The target is a CobQ/CobB/MinD/ParA nucleotide binding domain-containing protein from Pyrobaculum.

Target sequence: MTKTVAVIGPLGAGKTFIATSLALYLHLASARAVFIDAADKTGARLLKGVVPLAADVSEAREMKAKYAVVDTSIFDTPRADKYVAVLEPADLRHVDVESLERRGYYIVVNKAGALSAWARGWIPFVREVAWSYQRGVHPLLCGSPPLERFRRRIGKILKQIAQWL

Starting minibinder sequence: MMREVKKLEREYHRIIGSNLSDEEKIRRLKKLLKRAEKLQRKIRKRLAKEEAKGRDTKRYKEVKAAAKEIDDLIFLIQLDIAFLAKKVKASQ

A model of the two together, with the target as the first chain:
Amino acid sequence: MTKTVAVIGPLGAGKTFIATSLALYLHLASARAVFIDAADKTGARLLKGVVPLAADVSEAREMKAKYAVVDTSIFDTPRADKYVAVLEPADLRHVDVESLERRGYYIVVNKAGALSAWARGWIPFVREVAWSYQRGVHPLLCGSPPLERFRRRIGKILKQIAQWL
Amino acid sequence: MMREVKKLEREYHRIIGSNLSDEEKIRRLKKLLKRAEKLQRKIRKRLAKEEAKGRDTKRYKEVKAAAKEIDDLIFLIQLDIAFLAKKVKASQ
């Protein structure tokens, strides 16, 4: 049975980065994850040839995927088994994170200037991430060794999400 | 067990930093991945044994740290194999 994971969040929060990174992590760990781009297709371009792509959940099930990671549109949040919400620090003024976590959301706070690793996934801003998007290269696949620390940091967050799933 | 993880990590850096072709790097990284996965299973078995004795012991904490390090290394190896494979395919 395919488990669906919808990645949601405000525009510009890094939703596509988290969705594509999670799909990549799950695929490399199991080789049975697919990515569904229900957003602006940036994620599909980054993962082409690396992670299998599906048009929708129905196709992911036909492909016998264990996981289907959905990068969502802000206008249409599909029903899913699990939800990952990607926020920025500024969003925390308007969002009761503890209430969302009690309702079953996994919260990732992106672009944090100061890290709190105990409660939520914090991702520092890295210039290489913005650069890689412009070149159509996934940030985790930009090359080694310059990004080893970044890859380790992101890997820890992705492992925590995967264990939660 | 941390010593064994660090040995594999040094080999990882040696391969990545070498002048080997991309194809040879992939070949060596795949061999290293198999060794890392074997060590990971050994560490996970030891972690379960130590956990049964208590989560506050020095030994448990040392093995847990090794488990985290080997998981991180495996992901790095997998990412570089994927990166190099894409690079080789694009050059054909």

All structures and binding effects described here are computed predictions rather than laboratory measurements.

## Design 1: positions 16 and 75

Consider phenylalanine in place of Ile16 and isoleucine in place of Phe75. Relative to the starting sequence, the binder's predicted affinity is sharply lowered. Ile16 only grazes the target, whereas Phe75 rests against target Tyr25, Gly155 and Leu158. Losing that ring is the likelier cause, but no reliable complex is modelled and the mutations are not separated.

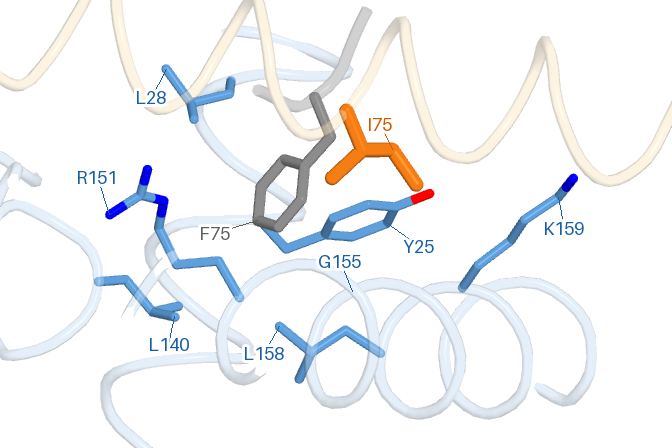
Isoleucine in place of Phe75 near target Tyr25, Gly155 and Leu158, with the old side chain gray, the new one orange and target residues blue. These views use one predicted model apiece and draw its polar contacts as dashes; the text counts only contacts that most of the models share.

## Design 2: positions 9 and 69

Were the binder to take on valine in place of Glu9 and lysine in place of Glu69, the predicted result would be a large loss of binding. Both glutamates form salt bridges with target Arg152. The variant cannot be placed confidently, plausibly because it removes both acids and brings a positive charge near the arginine.

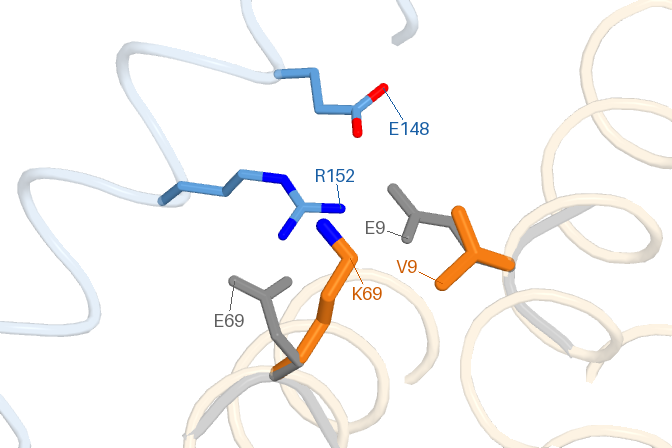
Valine and lysine in place of Glu9 and Glu69, overlaid on the parent pose near target Glu148 and Arg152.

## Design 3: position 71

According to the prediction, the variant with tryptophan in place of Asp71 binds worse than the parent sequence. Asp71 lies against target Lys159 and pairs with its charge. A neutral indole cannot supply that salt bridge, although its own contacts remain uncertain.

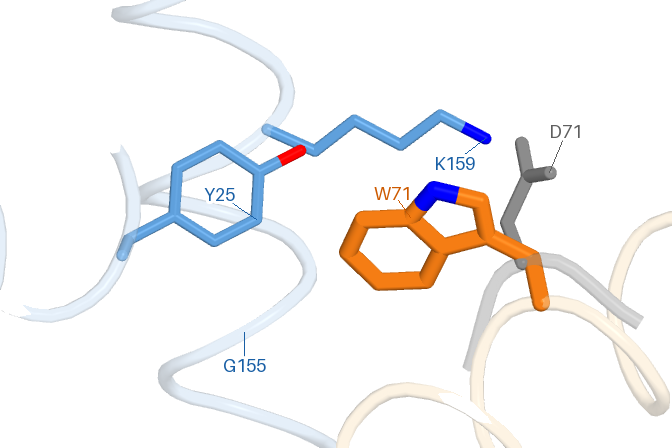
Tryptophan in place of Asp71, near target Tyr25 and Lys159.

## Design 4: position 76

With tyrosine in place of Leu76, the binder's predicted affinity falls steeply. Leu76 nestles among target Glu148, Arg151 and Arg152, whose side chains offer nonpolar stems beneath their charged tips. No dependable pose emerges, and the ring may be too large for this space.

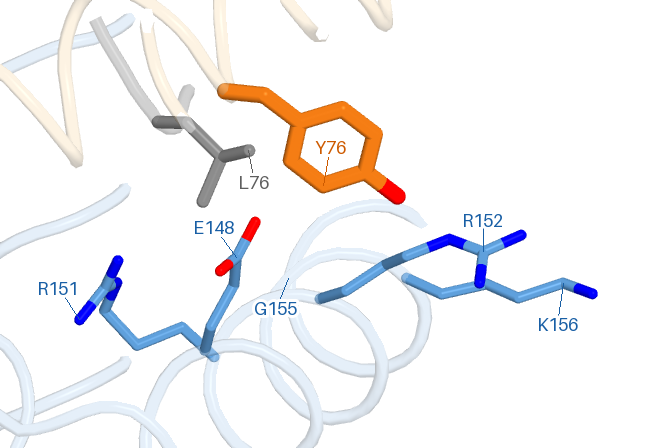
Tyrosine in place of Leu76, near target Glu148, Arg151 and Arg152.

## Design 5: positions 82 and 83

Tyrosine in place of Ala82, together with leucine in place of Phe83, would be expected to weaken binding. Ala82 brushes target Leu28 and Leu141, and Phe83 covers target Leu141 and Gly143. Without a trustworthy model of the complex, this design alone cannot distinguish crowding at 82 from lost packing at 83.

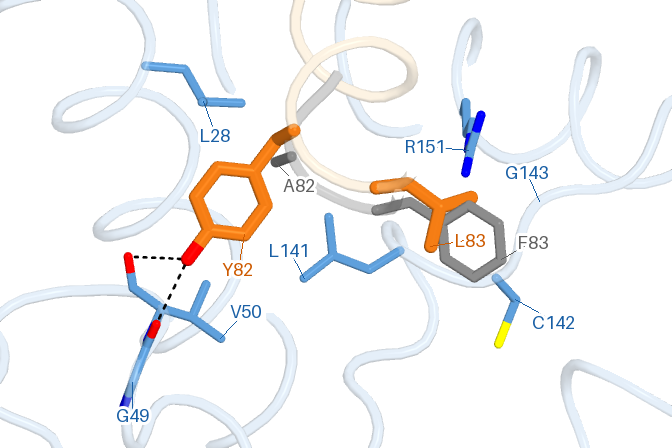
Tyrosine and leucine in place of Ala82 and Phe83, near target Leu28, Leu141 and Gly143.

## Design 6: positions 72 and 75

The variant with serine in place of Asp72 and leucine in place of Phe75 is predicted to bind far worse than the parent sequence. Its placement is unresolved. Asp72 scarcely reaches target Arg152, so suspicion falls mainly on removing the well-packed Phe75 ring.

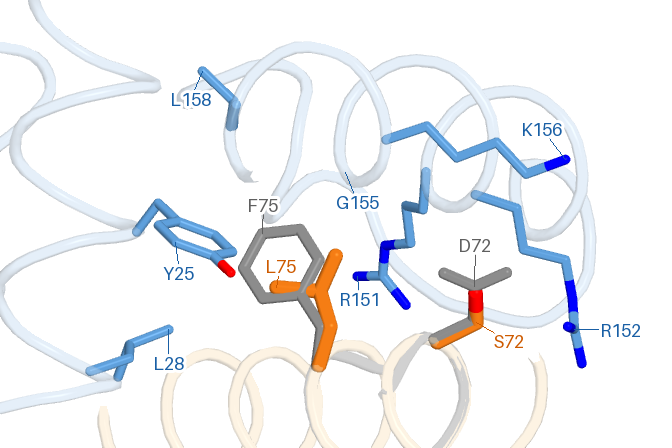
Serine and leucine in place of Asp72 and Phe75, overlaid on the parent pose near target Tyr25 and Arg152.

## Design 7: positions 76 and 83

Consider phenylalanine in place of Leu76 and leucine in place of Phe83. Computed affinity is greatly lowered, and no convincing complex forms. Like tyrosine, phenylalanine at 76 may crowd target Glu148, Arg151 and Arg152, though the second mutation complicates that reading.

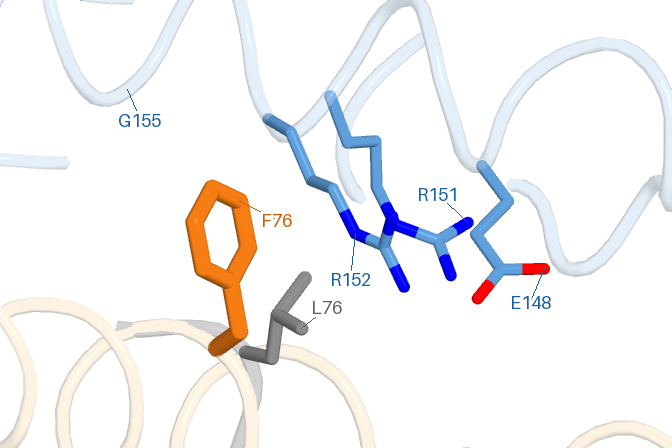
Phenylalanine in place of Leu76, near target Glu148, Arg151 and Arg152.

## Design 8: position 83

Were the binder to take on only leucine in place of Phe83, the result would be an improvement in predicted binding. Close packing against target Leu141 and Gly143 gives way to glancing contact with these residues and Arg151, so the contacts do not explain the gain. The result does point to binder Tyr82 and Phe76 as the liabilities in designs 5 and 7. This variant becomes the parent sequence.

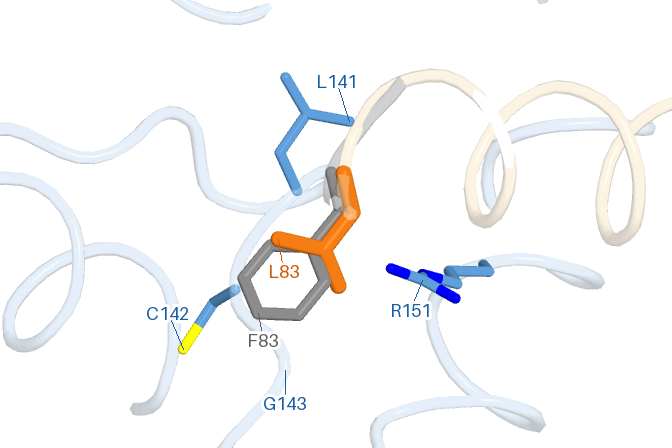
Leucine in place of Phe83, near target Leu141, Gly143 and Arg151.

## Design 9: position 75

According to the prediction, the variant with leucine in place of Phe75 binds far worse than the new parent sequence. It has no reliable pose. Hydrophobicity alone seems insufficient here: spanning target Tyr25, Gly155 and Leu158 probably takes a broad, flat ring.

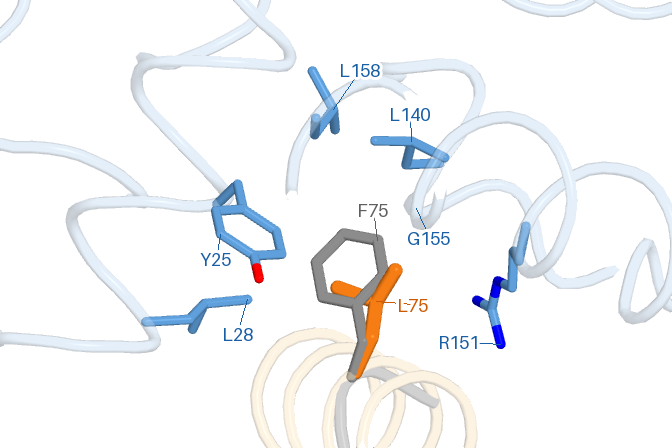
Leucine in place of Phe75, overlaid on the parent pose near target Tyr25, Gly155 and Leu158.

## Design 10: positions 69 and 76

Take glycine in place of Glu69 and valine in place of Leu76. Predicted affinity drops sharply, leaving the binding geometry uncertain. Glycine forfeits the salt bridge to target Arg152, and valine shortens the side chain lying against that same arginine. Both also favor helices less, so either could contribute.

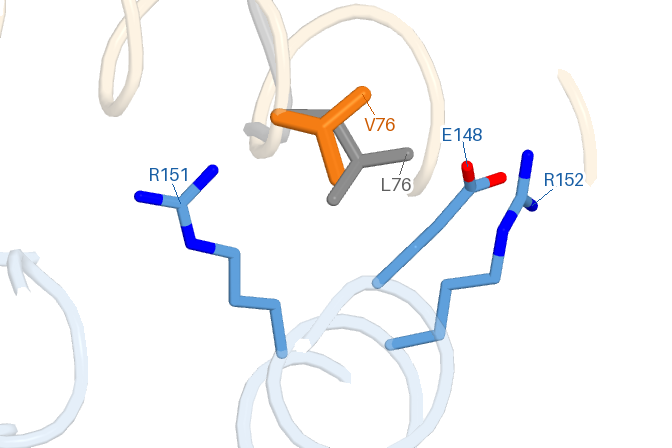
Valine in place of Leu76, overlaid on the parent pose near target Glu148, Arg151 and Arg152.

## Design 11: positions 76 and 80

Phenylalanine in place of Leu76 plus asparagine in place of Asp80 would bring a large loss of modelled binding. No clear pose results. Neutral asparagine cannot keep the salt bridge from Asp80 to target Arg151, but design 7 suggests that the ring at 76 could account for the loss by itself.

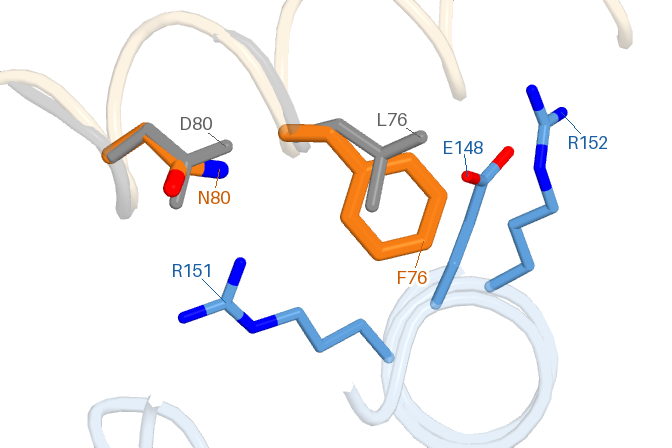
Phenylalanine and asparagine in place of Leu76 and Asp80, overlaid on the parent pose near target Arg151.

## Design 12: positions 82 and 83

The variant with threonine in place of Ala82 and methionine in place of Leu83 is predicted to bind far better than the parent sequence. Both new side chains settle against target Leu141, which their predecessors only skim. Binder Lys86 also gains contact with target Val50, while binder Leu79 loses its packing against target Leu28. Fuller coverage of Leu141 may explain the gain, and both mutations are carried forward.

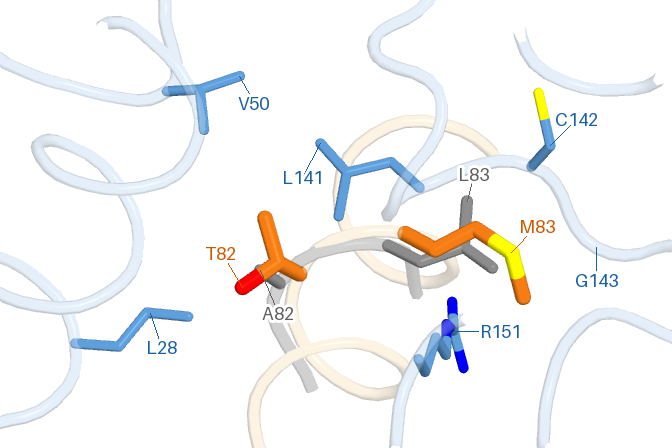
Threonine and methionine in place of Ala82 and Leu83, near target Val50 and Leu141.

## Design 13: position 71

Consider tyrosine in place of Asp71. Relative to the parent sequence, predicted affinity is much lower. Tyrosine lies against target Tyr25 and Lys159 and hydrogen-bonds to the former, but the salt bridge to the lysine disappears. As with tryptophan, a ring apparently cannot compensate for the missing charge.

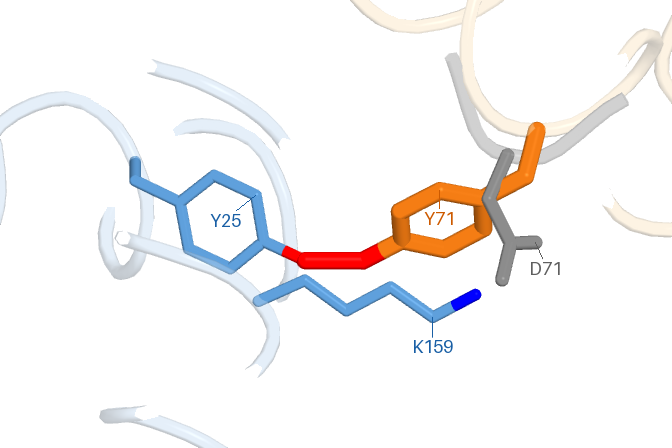
Tyrosine in place of Asp71, near target Tyr25 and Lys159.

## Design 14: position 86

Were the binder to take on leucine in place of Lys86, predicted binding would improve. Both side chains sit against target Val50, but leucine presumably suits this nonpolar partner better because it brings no charge needing water around it. Leu86 joins the parent sequence.

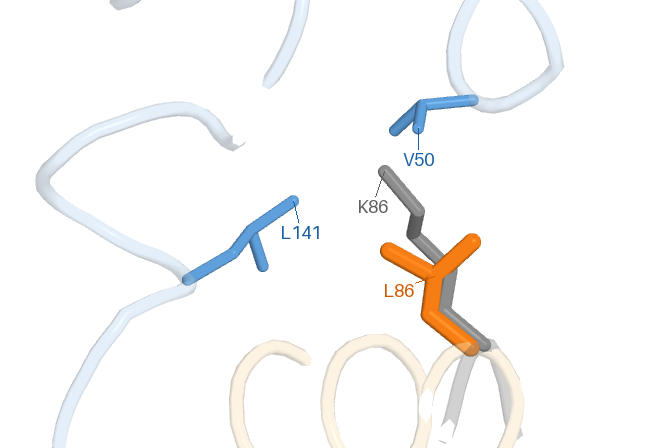
Leucine in place of Lys86, near target Val50 and Leu141.

## Design 15: positions 68 and 83

According to the prediction, the variant with aspartate in place of Lys68 and glycine in place of Met83 binds better than the parent sequence. Lys68 just reaches the like-charged target Lys159, whereas Asp68 forms a salt bridge with it. Another bridge appears between binder Asp72 and target Lys156. Glycine gives up methionine's packing against target Leu141 and Gly143, so the charge pairs probably drive the gain, though neither mutation is tested alone. Both are kept.

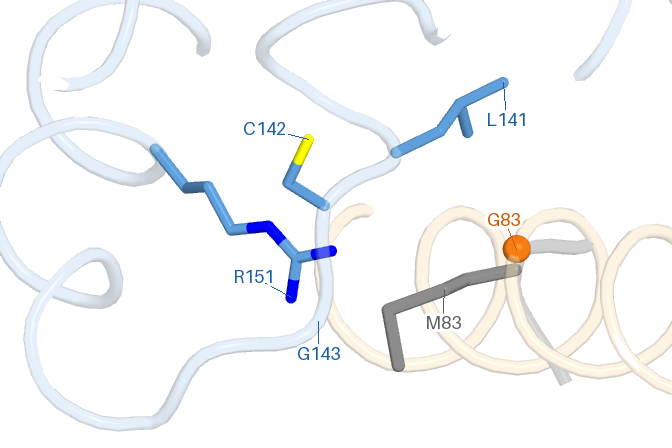
Glycine in place of Met83, near target Leu141 and Gly143.

## Design 16: positions 71 and 79

With arginine in place of Asp71 and asparagine in place of Leu79, computed affinity is greatly lowered. The complex cannot be modelled with confidence. Arginine may repel target Lys159, the aspartate's partner, while polar asparagine seems a poor substitute for a leucine lodged among target Leu24, Leu140, Leu141 and Arg151.

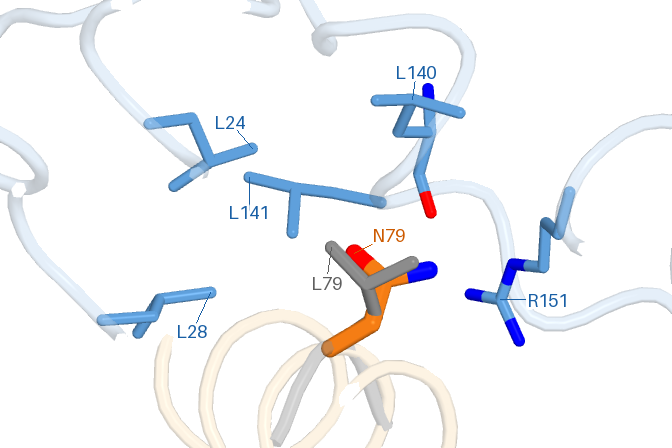
Asparagine in place of Leu79, overlaid on the parent pose near target Leu24, Leu140 and Leu141.

## Design 17: positions 71 and 79

Glutamate in place of Asp71 and phenylalanine in place of Leu79 would cause a large predicted loss of binding. Glutamate preserves the bridge to target Lys159, and Phe79 stays among the target leucines, exchanging Arg151 for Leu28. However, binder Phe75 and Gln78 lose their packing against target Leu158 and Leu28, respectively. The larger ring may be pushing its neighbors off the surface, though the longer acid could also contribute.

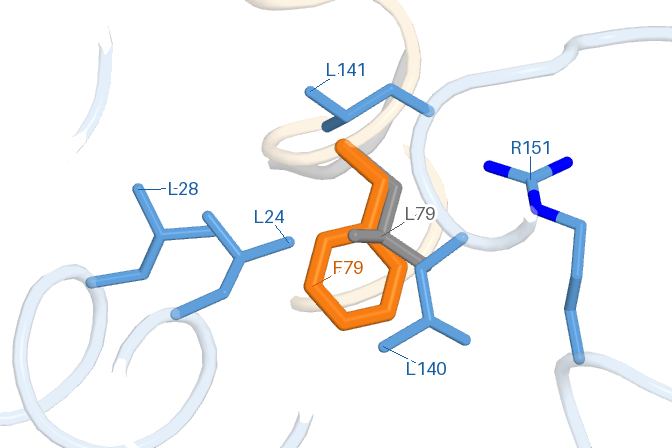
Phenylalanine in place of Leu79, near target Leu24, Leu28, Leu140 and Leu141.

## What the predictions favor

Design 15 is the best overall, with predicted binding far better than that of the starting sequence. It carries the mutations to Asp68, Thr82, Gly83 and Leu86.

Final sequence: MMREVKKLEREYHRIIGSNLSDEEKIRRLKKLLKRAEKLQRKIRKRLAKEEAKGRDTKRYKEVKAAADEIDDLIFLIQLDITGLALKVKASQ

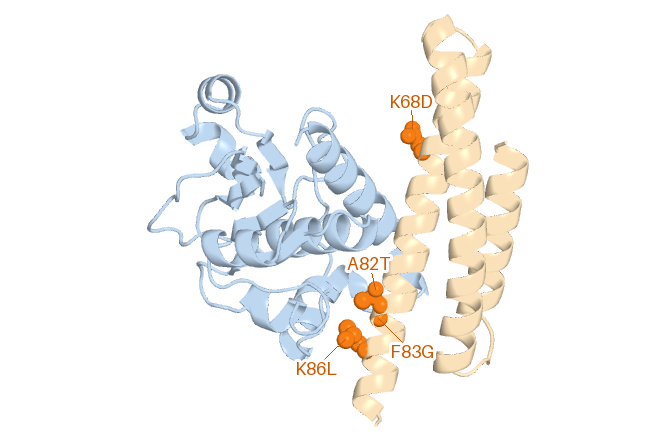
The final complex, with the target pale blue, the binder pale orange and side chains that differ from the start as orange spheres.

The binder's third helix carries most of the interface. At its center, the predictions favor a closely fitted hydrophobic set: Phe75 over target Tyr25, Gly155 and Leu158, Leu76 against the stems of target Glu148, Arg151 and Arg152, and Leu79 among the target leucines. Farther along, they favor threonine at 82 against target Leu141 and leucine at 86 against target Val50. Position 83 appears not to need a large side chain.

Around this core, the favored binder meets the target's positive charges with acids. Its Asp68 and Asp71 pair with target Lys159, Asp72 with target Lys156, Glu9 and Glu69 with target Arg152, and Asp80 with target Arg151.

The predictions argue against aliphatic replacements at 75 and aromatic rings at 71, 76 or 82. On the less direct evidence of paired mutations, they also discourage a polar or bulkier residue at 79 and neutralizing or reversing the acids that face the target's basic residues.